We began with a nanobody of 123 residues, modelled against a bacterial bifunctional (p)ppGpp synthetase/guanosine-3',5'-bis(diphosphate) 3'-pyrophosphohydrolase. Everything said here about binding, structures and outcomes alike, came from computational prediction rather than measurement.

The target sequence was: MITDRIEEGFRYAAQVHAHQLREGAGTPYIAHPMAVCALVLEAGGDEDQAIAALLHDTAEDHGGRKRLEDIRQRFGERVAAIVEGCTDSLDRPKPPWRVRKERYLGHLAQAADDVLLVAMADKLHNARSVLIDYQQHGEAIWSRFAGGRDYAAWYLVELARLFGQKRPSVLADELTRVVREIVELVGSTGASGGL

The starting nanobody was: QVQLVETGGGLVQAGGSLRLSCVASGGTSSNYVMGWFRQAPGKERDFVAGIDLDFNFTYYQDSVKGRFTISRDNAKNTVYLQMNSLKPEDTAVYYCKAPEFLFPYGGEDDAVWGRGTLVTVSS

A model of the two together, with the target as the first chain:
């Protein structure tokens, strides 16, 4: 059941991300957590998971552990725990991109089901955004990924495999389908040695 | 229980080619992701190329893209690394890696490594 707690979640996310733009598309960042929230609700997530989806980038992007404690006070321990579980690093200085992603994959392999749903919705929206951005900008999109094209594709593949194994679902199947499409684009440019 | 054996290393002049092979035995044929790594003298072991049969793609370190090709023969349970346009900086011991868990799944302690094969590229 959805209550007025989700209204507070929307307001909080909108305030935290008010001046932030999505890299690549340049659209208001709030579009991303809204899309993730919608995916979580459509997949049968509860209100805490929907709120966590709205807030999942707020600690990583704006304020670290202090932000996470504010979320805990306002939305409760379960919401804060899910947000923390969706965050790949709050460390300073940030570890290298590859190290962070490897650590996060290991973390997700051990994560609770309620974290997996939100994280999977987040990665599906990110993967769909890659396809849209590729249609507009072609190979230029890969310069945004610190690991480059091959490691970006690798990370998406590992996520799709992990979610398909840990939480089989229509959402996991859709992520797998989108990631296969991305991999085909990478292969069709002749950059890989293919089988 | 899985064992990996690399072959095909040797001495070659710059601009030359070598083909490395890695034969996997003692495991299941469900090892979908395999890779090649290399260790130059005095350096850490470094990723070279990987192959993922489930998602049907290959991926490479930037320094070898366009020169190296990873492939697999499932009937022979063998992974290959075709190395063309070799440079002196490609000199290293080359290791095959295959999982139960591959980099970056379960970390290094879950990986199975081959014994390595030396590649020396002279200028």
């Amino acid at each position: 059941m959805i209550t007025d707690r989700i209204e507070e979640g929307f307001r909080y996310a909108a305030q935290v991300h008010a001046h932030q733009l999505r890299e690549g598309a340049g659209t208001p960042y709030i579009a991303h957590p809204m899309a993730v929230c919608a995916l979580v609700l459509e997949a049968g997530g509860d209100e805490d998971q929907a709120i966590a989806a709205l807030l999942h980038d707020t600690a990583e992007d704006h304020g670290g552990r202090k932000r996470l404690e504010d979320i805990r006070q306002r939305f409760g321990e379960r919401v804060a725990a899910i947000v923390e579980g969706c965050t790949d690093s709050l460390d300073r200085p940030k570890p290298p991109w590859r190290v962070r992603k490897e650590r996060y994959l290991g973390h997700l392999a051990q994560a609770a089901d309620d974290v997996l749903l939100v994280a999977m919705a987040d990665k599906l929206h990110n993967a769909r955004s890659v396809l849209i951005d590729y249609q507009q900008h072609g190979e230029a999109i890969w310069s945004r990924f610190a690991g480059g094209r091959d490691y970006a594709a690798w990370y998406l593949v590992e996520l799709a495999r992990l979610f398909g194994q840990k939480r089989p679902s229509v959402l996991a199947d859709e992520l797998t389908r989108v990631v296969r499409e991305i991999v085909e684009l990478v292969g069709s440019t002749g950059a890989s040695g293919g089988l | 229980q899985v064992q990996l054996v690399e072959t095909g290393g040797g001495l070659v002049q710059a601009g030359g080619s070598l083909r490395l092979s890695c034969v996997a035995s003692g495991g299941t044929s469900s090892n979908y992701v395999m890779g090649w790594f290399r260790q130059a003298p005095g350096k850490e072991r470094d990723f070279v190329a990987g192959i993922d049969l489930d998602f049907n793609f290959t991926y490479y370190q930037d320094s070898v893209k366009g020169r190296f090709t990873i492939s697999r023969d499932n009937a022979k349970n063998t992974v290959y690394l075709q190395m063309n346009s070799l440079k002196p900086e490609d000199t290293a011991v080359y290791y095959c890696k295959a999982p139960e868990f591959l980099f970056p799944y379960g970390g290094e302690d879950d990986a199975v490594w081959g014994r390595g094969t030396l590649v020396t590229v002279s200028s």

With each chain numbered sequentially, rather than by an antibody scheme, the design sat on a helical face of the target like this. In CDR2, Phe55 lay against the target's Val157, Ala160, Arg161, Thr176, Val179 and Arg180, while Phe57 and Tyr59 leaned on target Trp154. Binder Asp52 and Asp54 formed salt bridges with target Arg161 and Arg180, respectively, and framework Lys65 paired with target Asp150. From CDR3, Phe103 and Pro104 touched target Glu102, and Tyr105 hydrogen-bonded to target Glu158.

A script chose the substitutions, all in the nanobody. Each mutant was built on the best design so far, the incumbent, and compared with it.

The first mutant, Asp54Pro, was predicted to bind far worse. Aspartate had held target Arg180 through both a salt bridge and a backbone hydrogen bond, and with proline no reliable binding pose emerged. Proline has neither a charge nor a backbone NH, so it probably could not replace that pairing.

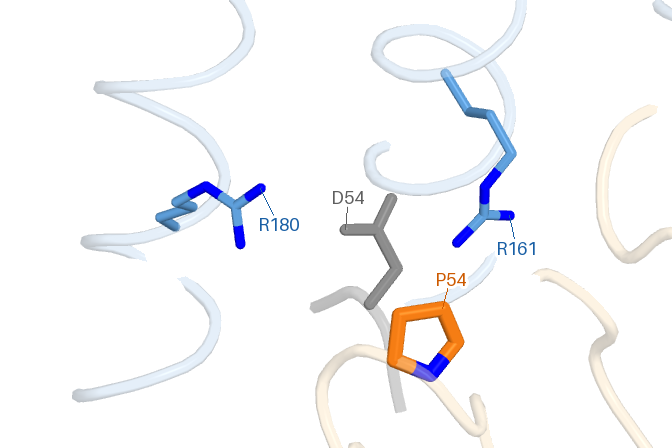
Asp54Pro laid onto the earlier pose near target Arg161 and Arg180, with the old side chain gray, the new one orange and target residues blue. Here and below, any dashes link polar atoms that lie close in one sampled model; the description keeps to bonds found in a majority of the models.

Asp54Tyr together with Phe55Trp ranked far lower. The complex became too uncertain for new contacts to be read. This pair removed the charge facing target Arg180 and enlarged the ring lying between target Val157 and Val179, so lost attraction, crowding or both could have been responsible.

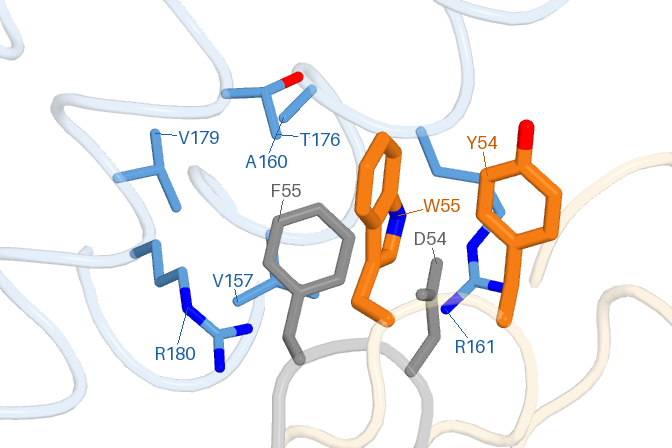
Asp54Tyr and Phe55Trp with target Val157, Ala160, Arg161, Thr176, Val179 and Arg180.

Asp52Glu was predicted to be damaging. Glutamate kept the charge that had paired with target Arg161, yet the model could no longer place the nanobody with confidence. Charge alone was evidently insufficient, and the longer side chain may have fitted poorly or brought its carboxylate toward target Glu158.

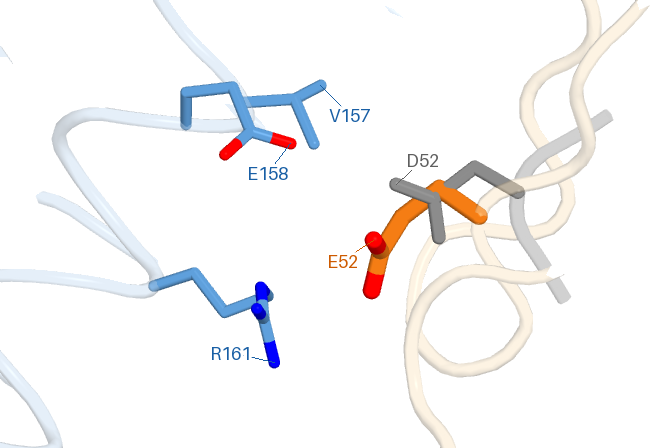
Asp52Glu with target Val157, Glu158 and Arg161.

With Phe57Tyr, predicted binding was much worse. The phenylalanine had rested on target Trp154, Val157 and Val183, and adding a single hydroxyl left no trustworthy pose. One plausible reading was that this greasy patch offered neither room nor a partner for a polar tip.

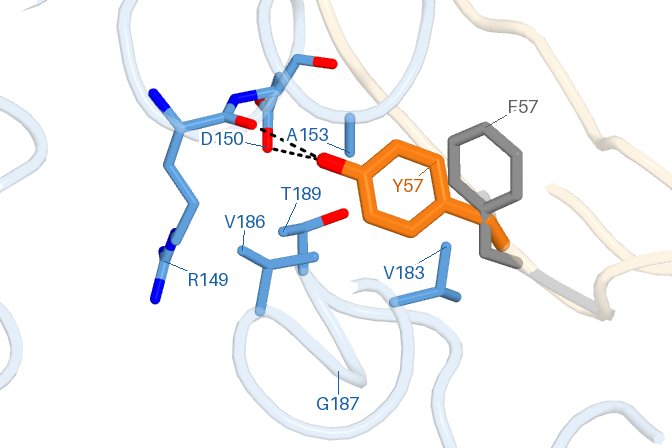
Phe57Tyr with target residues including Asp150, Ala153 and Val183.

Over in CDR3, Pro104Gln ranked far below the incumbent. Proline had lain against target Glu102, whereas the glutamine mutant had no dependable placement. A polar amide pays a price for leaving water, and it may have found nothing here to compensate.

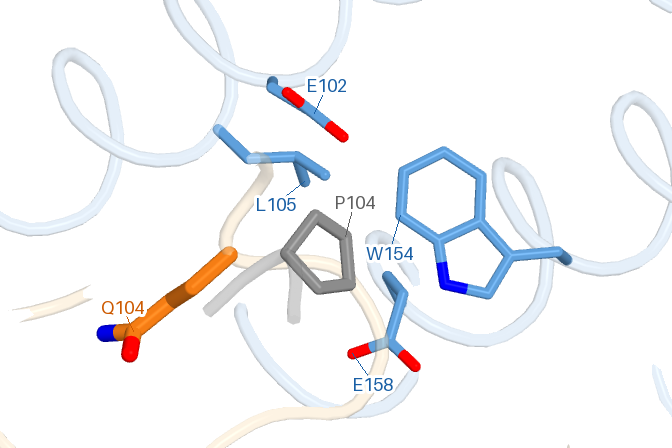
Pro104Gln laid onto the earlier pose, with target Glu102, Leu105, Trp154 and Glu158.

Phe57Leu was predicted to be severely damaging. Leucine preserved the hydrophobic character of the ring that had covered target Trp154, Val157 and Val183, but the docking became uncertain. Taken with the tyrosine result, this suggested a need for a flat, wholly nonpolar ring.

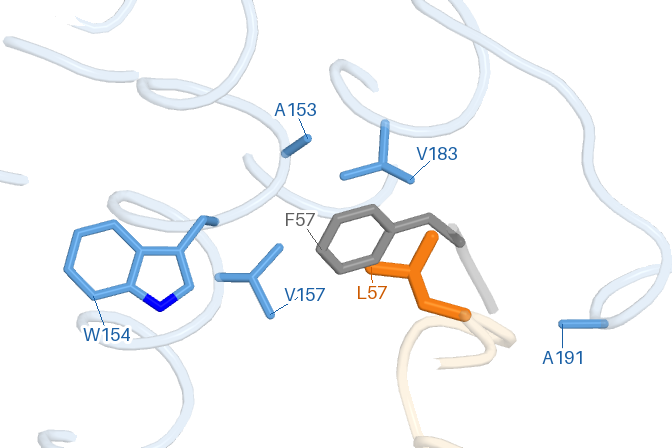
Phe57Leu with target Ala153, Trp154, Val157, Val183 and Ala191.

Phe55Ile, too, was predicted to bind far worse. The original ring had spanned the surface from target Val157 to Arg180, and without it no convincing pose was found. Isoleucine is smaller and branches close to the backbone, so it probably could not cover that surface in the same way.

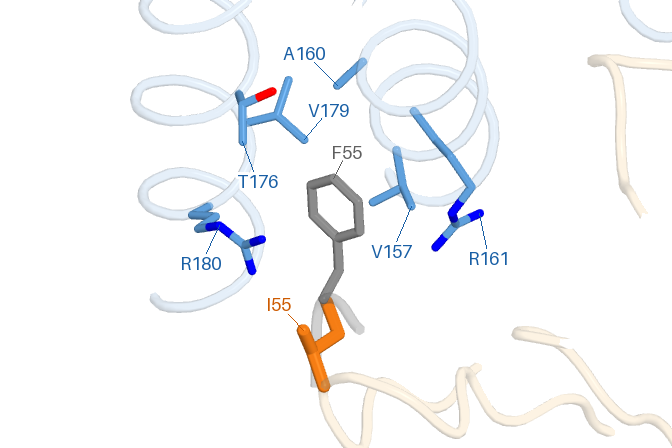
Phe55Ile laid onto the earlier pose, with target Val157, Ala160, Arg161, Thr176, Val179 and Arg180.

Pro104Met was predicted to be tolerated, ranking about level with the incumbent. Where proline had touched target Glu102, methionine reached the target's Tyr151 and Trp154, and binder Tyr105 picked up contact with Glu102. A flexible, nonpolar chain suits aromatic neighbours, and the proline ring was apparently not essential. With no clear gain, however, the substitution was not carried forward.

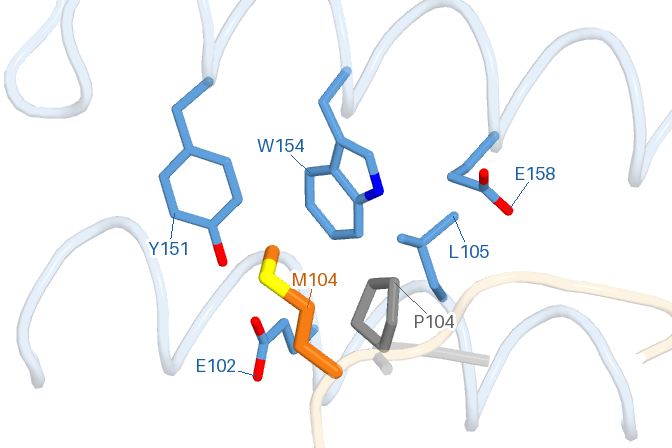
Pro104Met with target Glu102, Leu105, Tyr151, Trp154 and Glu158.

Phe103Lys combined with Tyr105Gln ranked lower. The two rings had supplied packing against target Glu102 and a hydrogen bond to target Glu158. Lysine and glutamine could in principle partner those acids, but the pose was too doubtful to show it. Lost aromatic surface may have mattered, though the two effects could not be separated.

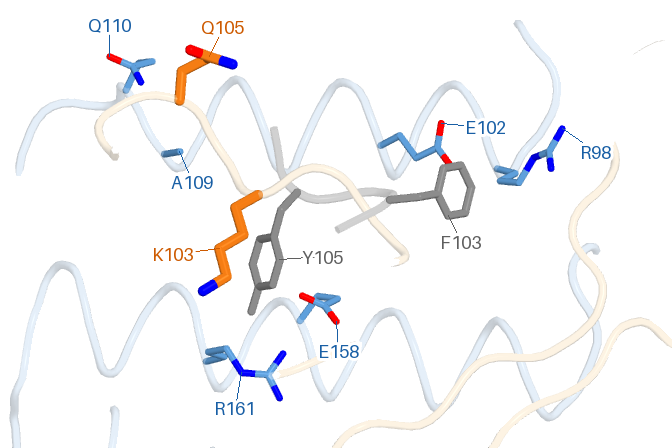
Phe103Lys and Tyr105Gln laid onto the earlier pose, with target residues including Arg98, Glu102 and Glu158.

For Pro104Asp, the prediction was far worse binding, and no firm pose remained. A carboxylate where proline had touched target Glu102 would be expected to repel that residue. Across glutamine, methionine and aspartate, the position seemed to accept nonpolar side chains and reject polar ones.

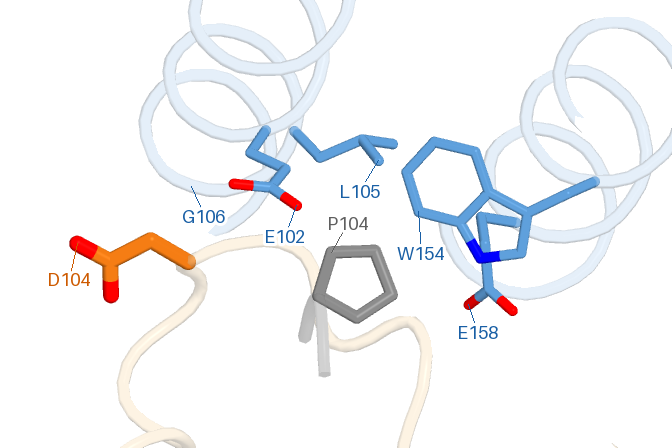
Pro104Asp laid onto the earlier pose, with target Glu102, Leu105, Gly106, Trp154 and Glu158.

Val33Tyr in CDR1, paired with Phe55Leu, ranked much lower. Valine had only grazed target Arg161, while the phenylalanine had been extensively packed, and the mutant's contacts could not be assigned. Losing the ring would fit the isoleucine result, but the bulky new tyrosine could also have interfered.

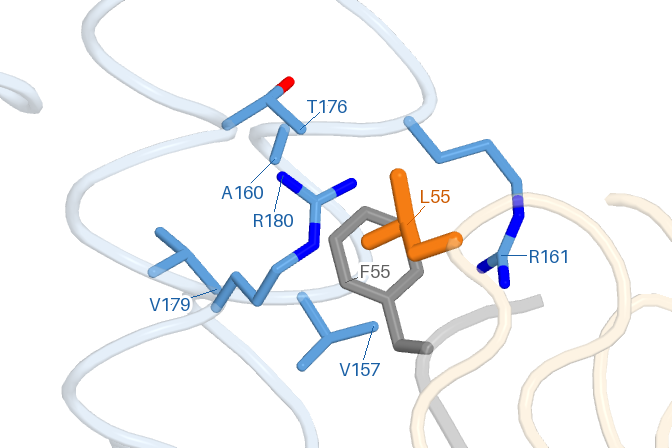
Phe55Leu with target Val157, Ala160, Arg161, Thr176, Val179 and Arg180.

Phe103Ala was predicted to be highly damaging. Cutting the ring back to a methyl group removed the side chain that had lain on target Glu102, and confidence in the pose went with it. That contact had looked modest, so the ring may also have helped support the shape of CDR3.

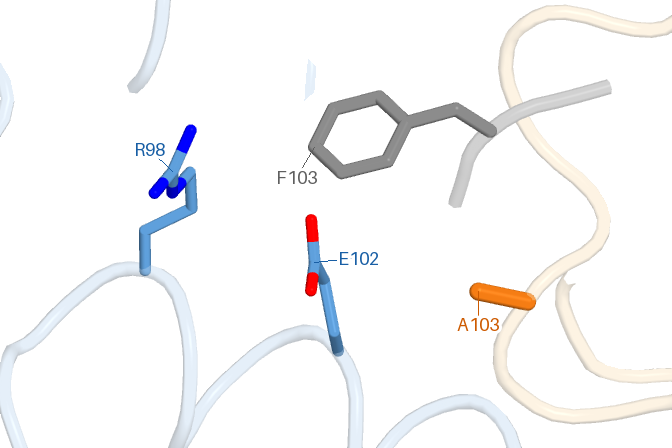
Phe103Ala laid onto the earlier pose, with target Arg98 and Glu102.

Asp54Arg fell far down the ranking. It put a positive charge where aspartate had paired with target Arg180, and it produced no credible complex. Repulsion was a likely contributor, although the uncharged proline had also done badly, suggesting that losing the aspartate was itself costly.

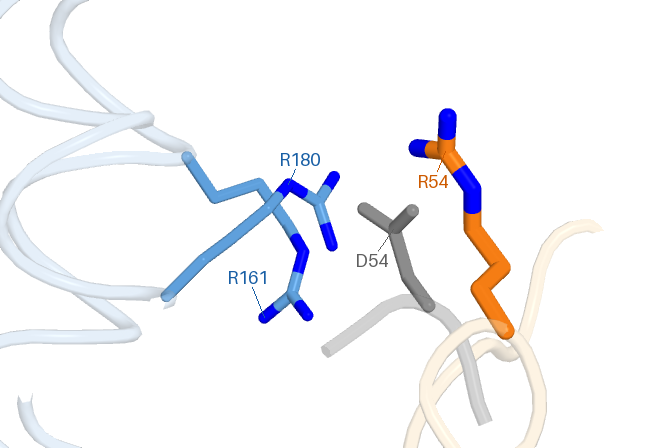
Asp54Arg laid onto the earlier pose, with target Arg161 and Arg180.

Ser29Ile with Asn56Asp was predicted to bind much worse, again without a settled pose. Ser29 in CDR1 had made no consistent contact with the target, and Asn56 in CDR2 had only brushed target Val183. Those sparse contacts did not explain the result.

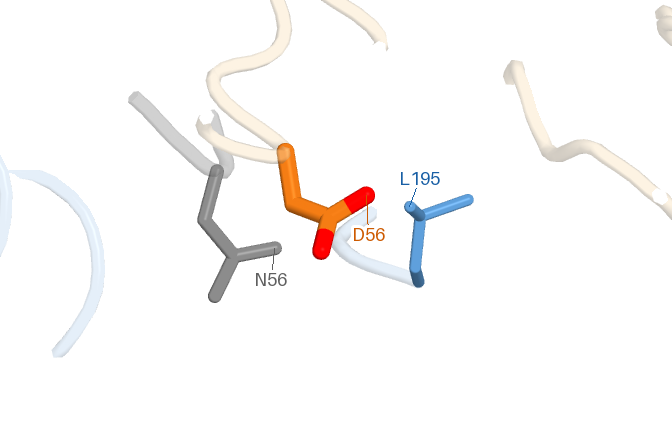
Asn56Asp laid onto the earlier pose, with target Leu195.

Phe55Gln plus Asn56Phe ranked far lower. In effect, the ring moved one position along, from its broad seat around target Val157 and Val179 to a spot that had scarcely reached target Val183. The binding mode became unclear. A polar glutamine was probably a poor occupant of that seat, although neither substitution was tested alone.

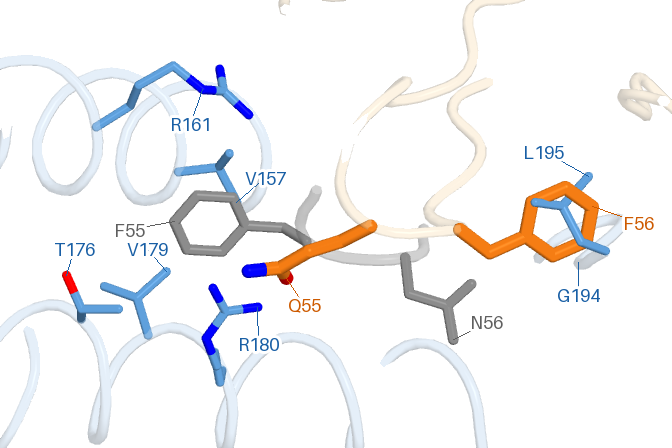
Phe55Gln and Asn56Phe laid onto the earlier pose, with target residues including Val157, Val179, Arg180 and Leu195.

Asp52Ile with Leu53Ile was predicted to bind better. Position 52 gave up its salt bridge and instead packed against target Val157 and Arg161, while position 53 made no stable target contact before or after. Elsewhere, binder Tyr59 gained contact with target Tyr151, and binder Glu100 gained a backbone hydrogen bond to target Arg161 and a hydrogen bond to target Gln165.

An arginine has a hydrocarbon stem as well as a charged tip, and that stem beside a valine could make a good surface for isoleucine. This reading also fitted the poor showing of glutamate at 52. Still, Leu53Ile might have helped through loop shape, so the credit belonged to the pair. Both substitutions were kept in the new incumbent.

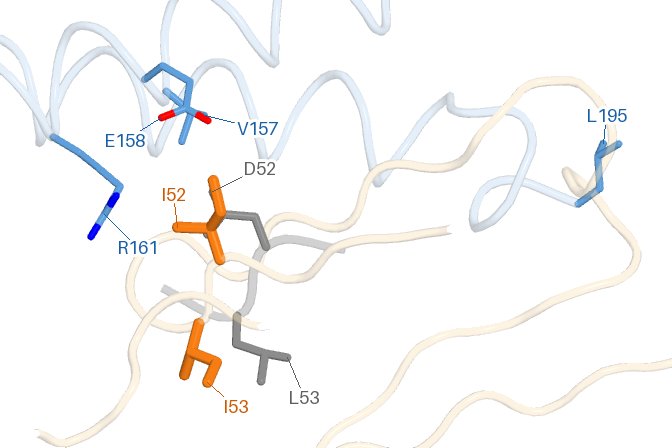
Asp52Ile and Leu53Ile with target Val157, Glu158, Arg161 and Leu195.

On that background, Gly106Val in CDR3 was predicted to be advantageous. Glycine had made only glancing contact with target Gln110. Valine settled against target Val99 and Glu102 and formed a backbone hydrogen bond with the latter, while binder Tyr105 gained packing on target Tyr151. The branched side chain probably added nonpolar contact and may have steadied the loop against the helix. This mutant became the incumbent.

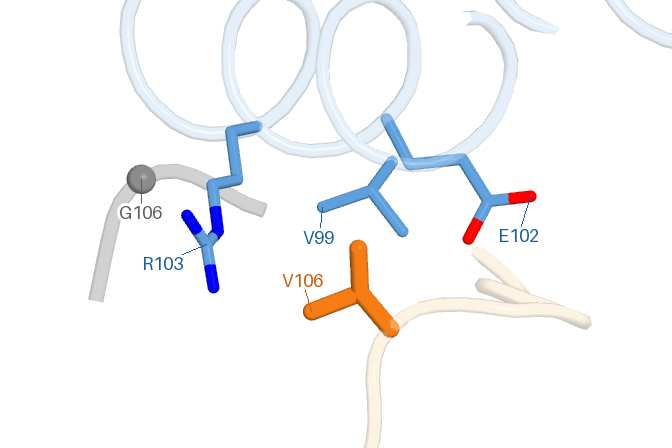
Gly106Val with target Val99, Glu102 and Arg103, the old binder laid onto the new pose.

Thr58Ser together with Glu100Asp ranked far lower than that incumbent. Neither residue at 58 held a lasting contact with the target. At 100, the backbone hydrogen bond to target Arg161 disappeared, and aspartate ended up near the like-charged target Glu158. The pose shifted, with binder Tyr59 losing target Asp150 and Tyr151, and binder Phe101 losing target Leu162. Repulsion from the shortened acid was a plausible cause, but an indirect effect of Thr58Ser could not be excluded. Neither was kept.

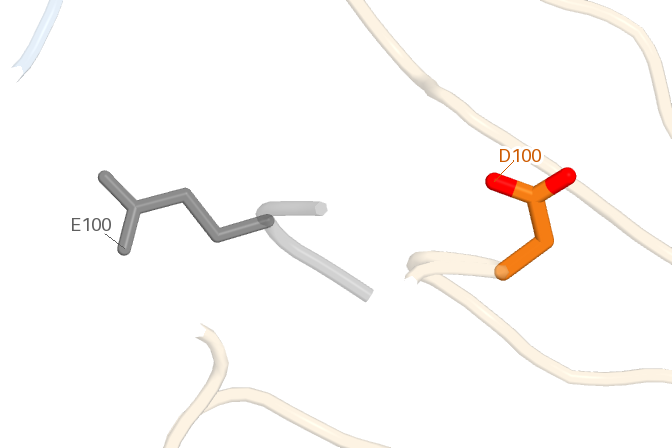
Glu100Asp, with the old binder laid onto the new pose and no target residue close enough to be drawn.

The best design overall therefore carried Asp52Ile, Leu53Ile and Gly106Val. It ranked far higher than the start, and its interface was predicted with confidence.

Its sequence was: QVQLVETGGGLVQAGGSLRLSCVASGGTSSNYVMGWFRQAPGKERDFVAGIIIDFNFTYYQDSVKGRFTISRDNAKNTVYLQMNSLKPEDTAVYYCKAPEFLFPYVGEDDAVWGRGTLVTVSS

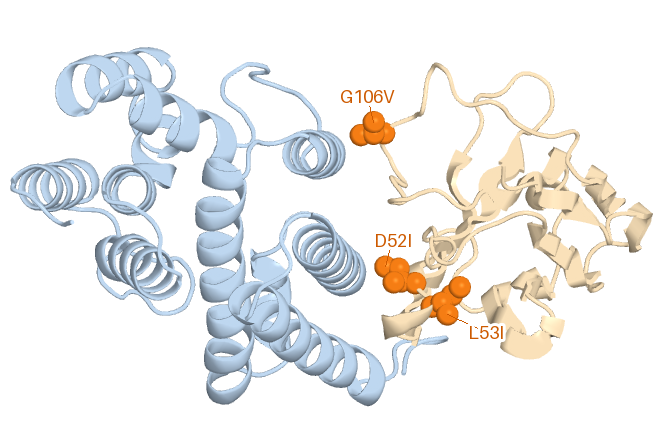
The whole final complex, with the target pale blue, the binder pale orange and the side chains that differ from the start as orange spheres.

So what did this target want from a binder? In CDR2, the predictions favored phenylalanine at both 55 and 57. The first covered the target's surface from Val157 to Arg180, and the second finally rested on target Ala153, Trp154 and Val183. Beside them, they favored aspartate at 54, which retained its backbone hydrogen bond to target Arg180, and the isoleucine pair at 52 and 53, with Ile52 ending up against target Val157 and Glu158. Binder Tyr59 and Lys65 completed this side around target Asp150, though neither was varied.

In CDR3, the predictions favored keeping glutamate at 100, with its backbone hydrogen bond to target Arg161, followed by a largely hydrophobic stretch. The untested binder Phe101 and Leu102 engaged target Glu158 by packing and through the backbone, respectively. After them, the preferred pattern was an aromatic ring at 103, proline or methionine at 104 against target Trp154, tyrosine at 105 and valine at 106, with the last two packing on target Glu102 and making backbone hydrogen bonds to it.

The things to avoid, on these predictions, were shrinking the phenylalanines, adding a hydroxyl at 57, replacing Asp54, and placing polar groups at 104 or an acid close to target Glu158. Although this face carried many charges, the models mostly favored well-fitted nonpolar side chains against it, held in place by backbone hydrogen bonds.